# Mutating a helical minibinder against a MarR family regulator

The starting design was a 74-residue minibinder with four helices, modelled against a MarR family transcriptional regulator from a Caldilineaceae bacterium. All structures and binding effects here were computed, and none was measured.

Target: MLGSDVQSGQRQEIEQTPETDEVKEWQTAQLEQVLVRLDEVWSRLIRRVSAEIKEYPFAIPIAQVNLLRLLDRLGAKRMSDLATHLDVTQSGCTALVDRAIETGLVERYRDENDRRVVWVALSAAGNEALAELRRVRARHLAKYLRHLDVEELELLTRLLSRSTAAMSEPDSFDHDTLVQ

Starting binder: DDEDFIGFLLYFFLPDADPKTGNIMIRFAEKALKNGTYTEDDVEKTLERLDDEGKEDFYAFLFFLDRFLDDEQE

This is the structural model for those sequences.
């Protein structure tokens, strides 16, 4: 349906006007120009982050981190349920949990009402490991954004958030054609 | 280690991704990096394993993976 009634349905009243169509075209052209520049910036950012990760690997393997993140989000989980939540085999999950217990990052305990049920929970050390991971990420961001002050960072966040929210609204297809 | 590298790269750009989705994407990327590419069939099979939020994260991930594959080949 290419006739978005931009000009075919000039029923003349509340429908789209020529000025509205010109605004949409201008906004679309501006967005495309920004997206091209953003694409270039993102490509450079990805390359720099990749180089940093290769040079300074985090001390805890990502598989362990993802177990900790799962427990942080969902709380204690039954050992039998973890494999599905992580998309790993039961034997792989058991090895992962055993490793995490060995390093003190998670705790294992039996259910009070059914001692055949084993629970796995994040330890205090596991919580601290996640907090450190967040700090590491913040330090990497700081390297790229160190000459922006907090106000500028907040502005960038607001602008990106507004743009993505507009794309996600109900009937966003129609809204995209309008706001463009 | 490719798993750790990919995993921490994903964490940096998609820190809120569900750990299940994250593990699926890590395995996808490991295969894509070894092959130098991925296919539409690979994508379709992966989408079948994801909920709606995971699909959105996966599409965002593919955008970055495409750029990363190009950079690694240079």

The binder's first helix laid Phe5, Phe8, Leu9, Phe12 and Phe13 on a largely hydrophobic target surface that included Trp42, Val49, Ile53 and Phe58. The following loop made backbone hydrogen bonds to target Arg69 and Arg73. Helix 2 reached target Asn66 and Asp87, while helix 4 added aromatic packing and salt bridges. Each variant was made from the best design so far, called the template.

## 1. Phe12 to Trp

Changing binder Phe12 to Trp was predicted to weaken binding greatly. This helix 1 phenylalanine had sat among target Val49, Arg137, His140 and Leu141, with its backbone hydrogen-bonded to Arg137. The variant could not be placed reliably on the target, perhaps because the pocket lacked room for an indole.

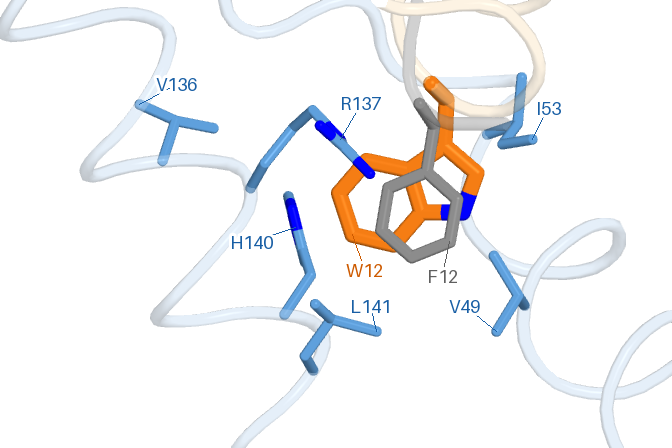
Binder Phe12 (gray) to Trp (orange), with target residues including Val49, Arg137 and His140 in blue. Throughout, dashed lines are the polar contacts of just the one model drawn; only those that persist from model to model count as bonds in the text.

## 2. Asp16 to Glu

Asp16 to Glu, in the binder's loop, scored far below the template. Asp16 had hydrogen-bonded to target Arg73 through its backbone, and the variant gave no dependable model of the complex. Since the charge was unchanged, the shorter side chain may have mattered for the loop's shape.

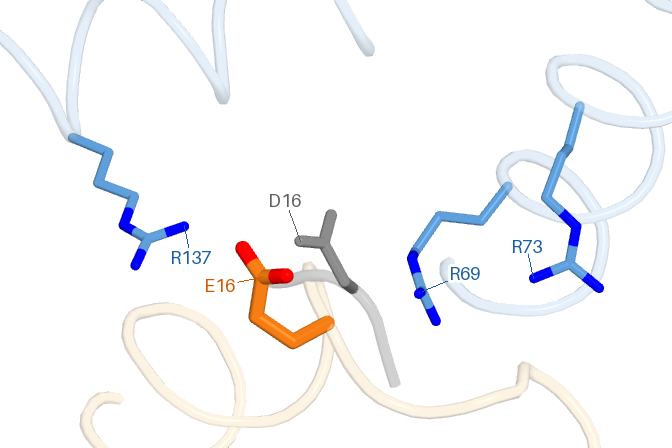
Binder Asp16 to Glu, near target Arg69, Arg73 and Arg137.

## 3. Phe8 to Leu

Predicted binding fell sharply with Phe8 to Leu in helix 1. The ring had touched target Phe58, Pro61, Ile62 and Val65, whereas leucine reached only Ile53 and Phe58. Hydrogen bonds to target Arg73 and Ser43 disappeared elsewhere. Leucine was hydrophobic too, but apparently could not fill the same space.

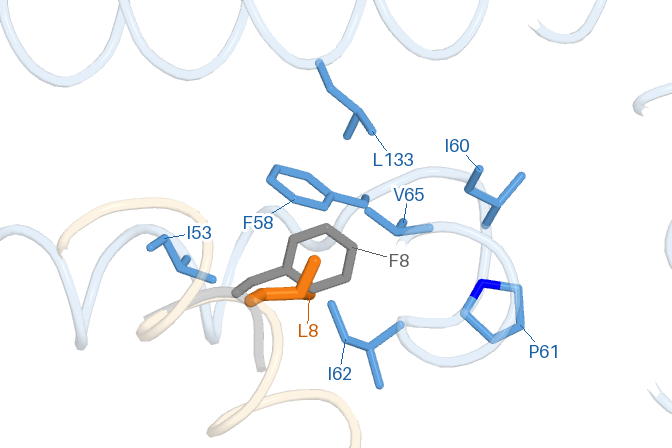
Binder Phe8 to Leu, among target Ile53, Phe58, Pro61, Ile62 and Val65.

## 4. Glu3 to Arg

Glu3 to Arg scored about level with the template and was not kept. At the start of helix 1, glutamate had rested against target Ile62, which arginine only grazed. Tolerance of a charge reversal suggested that this edge position contributed little.

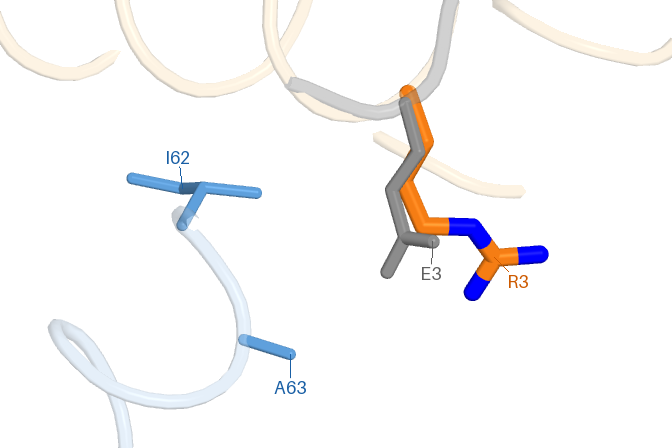
Binder Glu3 to Arg, beside target Ile62 and Ala63.

## 5. Phe13 to Arg

Replacing binder Phe13 with Arg was predicted to weaken binding severely. Phe13 had covered target Trp42, Ile46 and Val49 from the end of helix 1. No trustworthy binding mode emerged with arginine, consistent with the cost of burying a charge against nonpolar side chains.

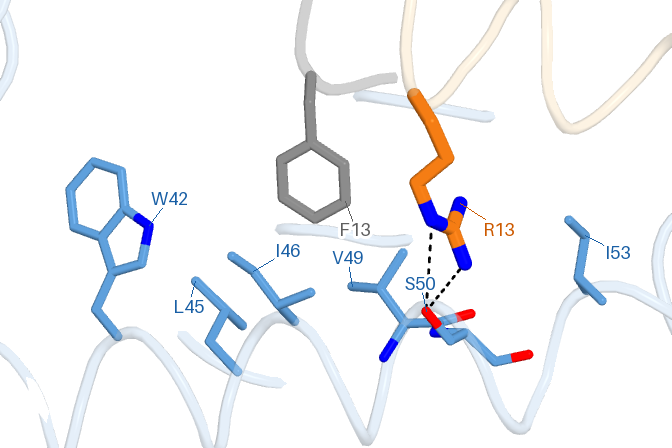
Binder Phe13 to Arg, facing target Trp42, Ile46 and Val49.

## 6. Pro15 to His

The loop mutation Pro15 to His landed far below the template. Proline had leaned on target Arg137 and made a backbone hydrogen bond to Arg69, while the variant's placement was uncertain. Proline restricts its backbone, so it may have held the loop ready for these arginines.

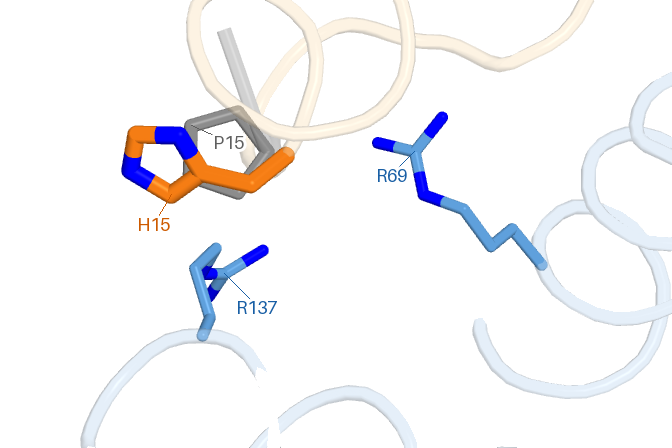
Binder Pro15 to His, with target Arg69 and Arg137.

## 7. Phe13 to Val

With binder Phe13 changed to Val, predicted binding was much weaker. No reliable complex was obtained, leaving the former contacts with target Trp42, Ile46 and Val49 in doubt. Together with the arginine result, this suggested that the patch needed a side chain both large and nonpolar.

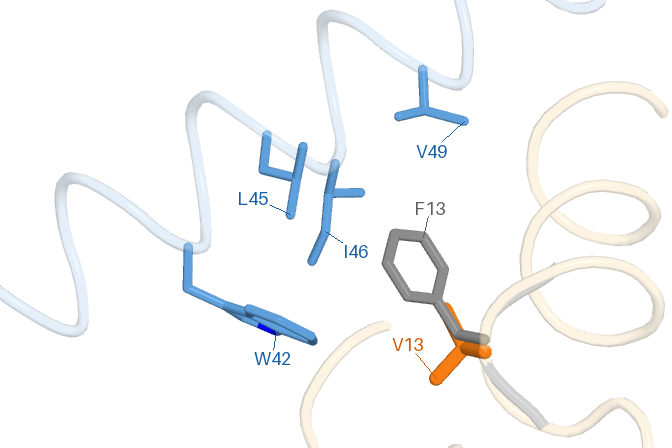
Binder Phe13 to Val, against target Trp42, Leu45, Ile46 and Val49.

## 8. Asp16 to Phe

Asp16 to Phe scored far below the template. As with glutamate, the binder had no well-defined position from which to judge the backbone bond to target Arg73. Two such different replacements pointed to a particular role for aspartate in the loop, though the contacts did not establish it.

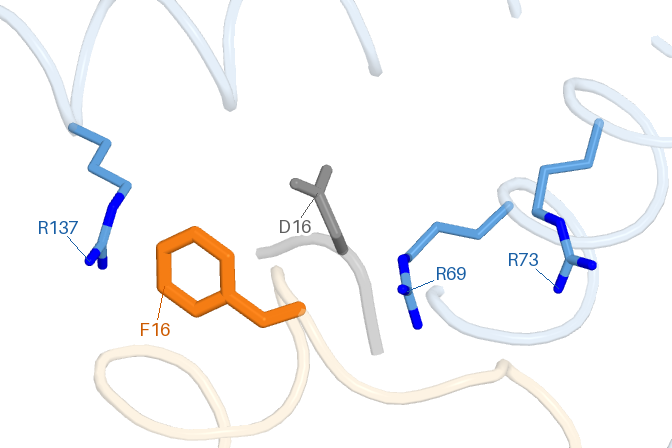
Binder Asp16 to Phe, alongside target Arg69, Arg73 and Arg137.

## 9. Lys20 to Arg

In helix 2, Lys20 to Arg was predicted to weaken binding greatly. Arginine kept lysine's contacts with target His85, Leu86 and Asp87 and added a salt bridge to Asp87. In helix 1, however, binder Asp4 lost its hydrogen bond to target Ile62, Phe5 lost target Lys54, and Phe8 traded target Pro61 for Val49. Those shifts may have outweighed the new bridge.

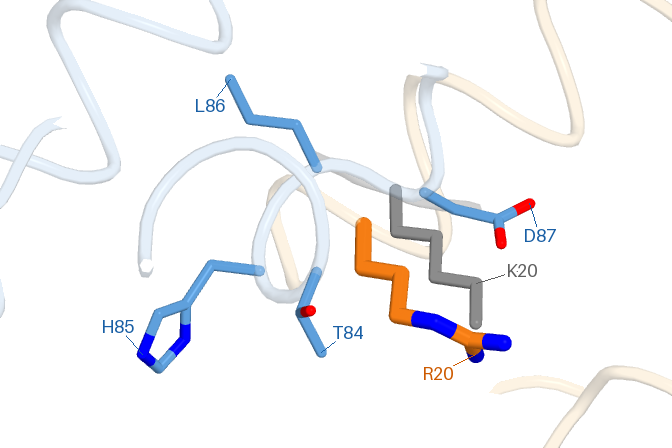
Binder Lys20 to Arg, next to target His85, Leu86 and Asp87.

## 10. Phe5 to His

Phe5 to His was predicted to strengthen binding, and this variant became the template. The helix 1 phenylalanine had lain against target Ser50, Ile53 and Lys54. Histidine retained the latter two contacts and hydrogen-bonded to both the side chain and backbone of Ser50. A polar ring seemed better suited to this partly polar spot.

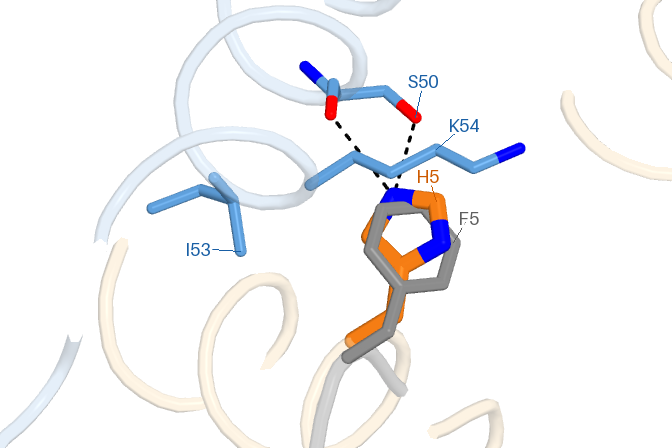
Binder Phe5 to His, with target Ser50, Ile53 and Lys54.

## 11. Lys20 to Arg with His5 present

On the His5 template, Lys20 to Arg left predicted binding essentially unchanged and was not carried forward. Lysine here touched target Leu86 and Asp87, and arginine added His85 and the Asp87 salt bridge. The earlier helix 1 losses did not recur, suggesting that the penalty depended on the background. In neither case did the extra bridge bring a gain.

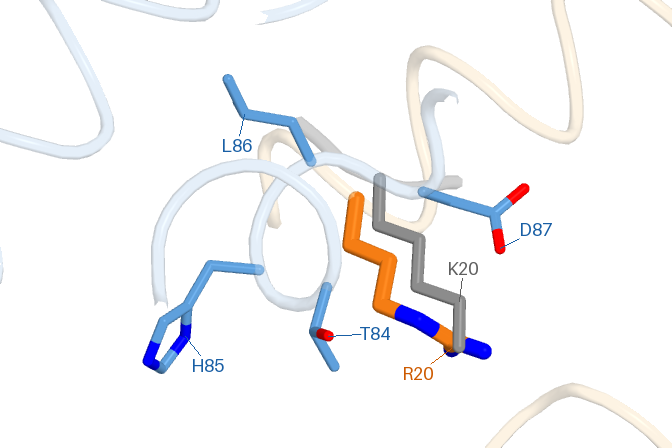
Binder Lys20 to Arg, near target Thr84, His85, Leu86 and Asp87.

## 12. Leu9 to Gln

Leu9 to Gln, in helix 1, scored far below the template. Leucine had contacted target Val49 and Ser50. Glutamine touched Ile53 and formed hydrogen bonds to Ser50, while binder His5 lost its own contacts with both. The two residues probably competed for the same partners, with nonpolar packing sacrificed as well.

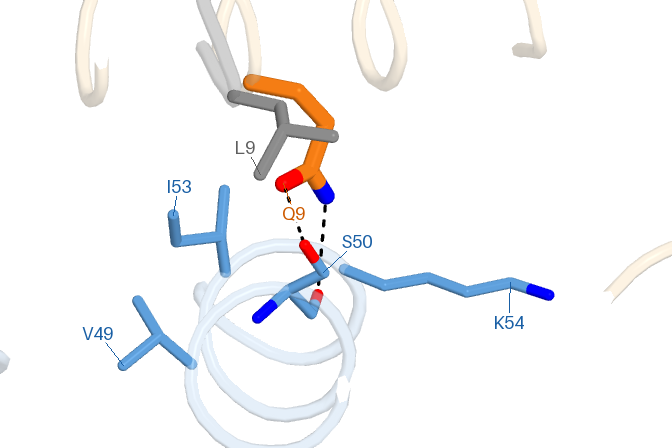
Binder Leu9 to Gln, facing target Val49, Ser50 and Ile53.

## 13. Val43 to Lys

Val43 to Lys scored above the template and was carried forward with His5. Neither residue at this helix 3 position made a lasting contact with the target. Binder Asp18 gained a contact with target Arg73 elsewhere, but the contacts offered no direct explanation for the improvement.

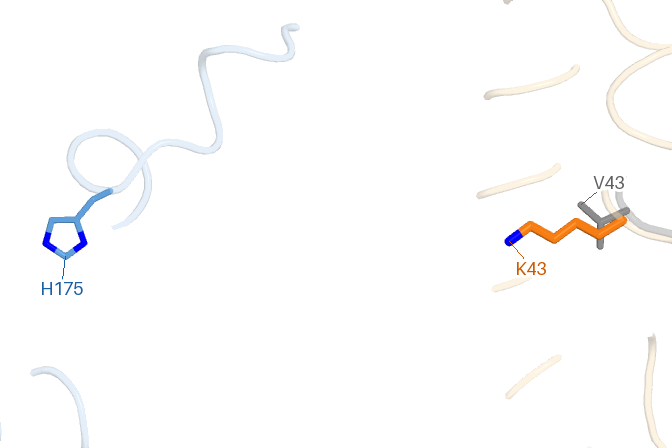
Binder Val43 to Lys, shown with target His175.

## 14. Asp4 to Glu

Lengthening binder Asp4 to Glu caused a large drop in predicted binding. Glutamate preserved the contact with target Pro61 and the hydrogen bond to the Ile62 backbone, and also pressed against Ile62. Meanwhile binder Glu3, Leu9 and Asp18 lost target Ile62, Val49 and Arg73, respectively. Accommodating the extra methylene may have displaced helix 1.

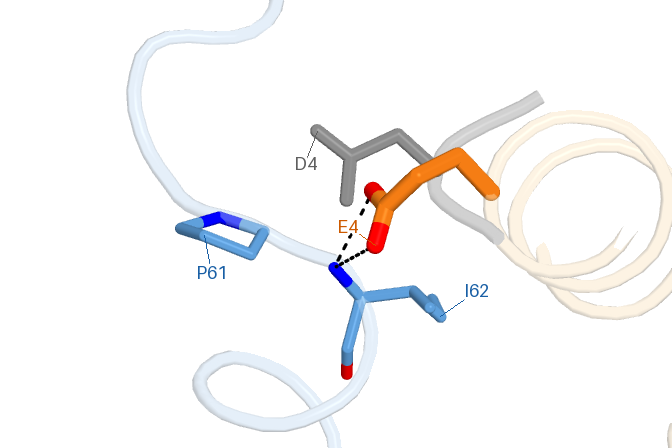
Binder Asp4 to Glu, beside target Pro61 and Ile62.

## 15. Phe8 to Trp

Phe8 to Trp was predicted to weaken binding. Tryptophan still met target Phe58, Ile62, Val65 and Leu133 but lost Pro61, and binder Asp4 lost both its Pro61 contact and its hydrogen bond to Ile62. The larger ring seemed to fit at the expense of the start of helix 1. Phenylalanine had now outscored both a smaller and a larger replacement.

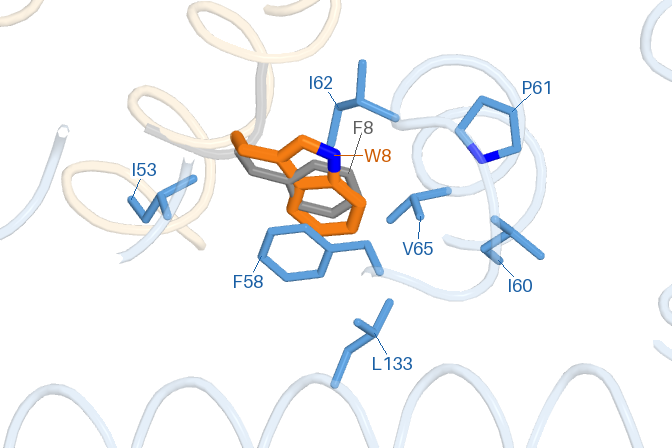
Binder Phe8 to Trp, among target Phe58, Pro61, Ile62, Val65 and Leu133.

## 16. Asp70 to Glu

Asp70 to Glu made no appreciable difference to predicted binding, so the template stayed. Neither side chain engaged the target consistently from this helix 4 position, which fitted a neutral result for so conservative a mutation.

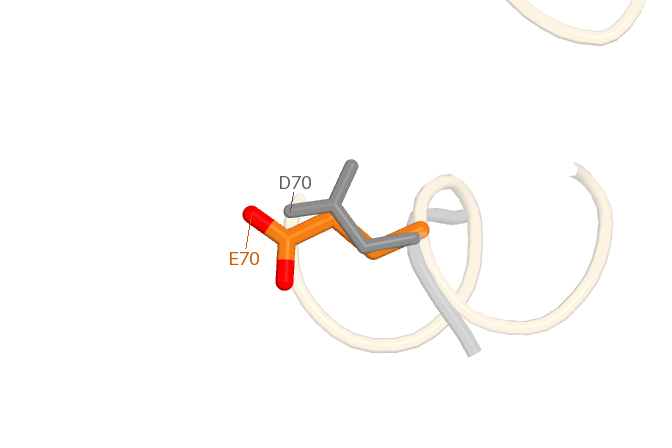
Binder Asp70 to Glu, with no target residue close enough to draw.

## The final design and what the target wants

The best design carried Phe5 to His and Val43 to Lys. It scored above the starting binder, and its interface was predicted with confidence.

Final binder: DDEDHIGFLLYFFLPDADPKTGNIMIRFAEKALKNGTYTEDDKEKTLERLDDEGKEDFYAFLFFLDRFLDDEQE

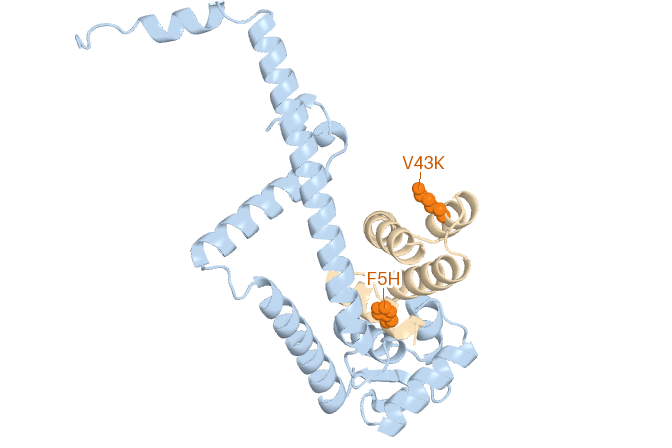
The final complex, with the target pale blue, the binder pale orange, and binder His5 and Lys43 as orange spheres.

The predictions favored a closely fitted hydrophobic face on helix 1, with phenylalanine at binder positions 8, 12 and 13 and leucine at 9. Beside it they favored His5 for hydrogen bonding to target Ser50, and the short Asp4 against the backbone of target Ile62. The loop facing the target's arginines did best with Pro15 and Asp16, and Lys43 helped for reasons that remained unclear. Binder Asn23, Arg27 and Arg49 supplied polar contacts around target Asn66 and Asp87, although they were never varied.

The changes to avoid, by these predictions, were resizing the three phenylalanines, putting polar side chains at 9 or 13, lengthening Asp4, and replacing Pro15 or Asp16. An added hydrogen bond or salt bridge was no guarantee of a gain, especially when existing contacts were lost along with it.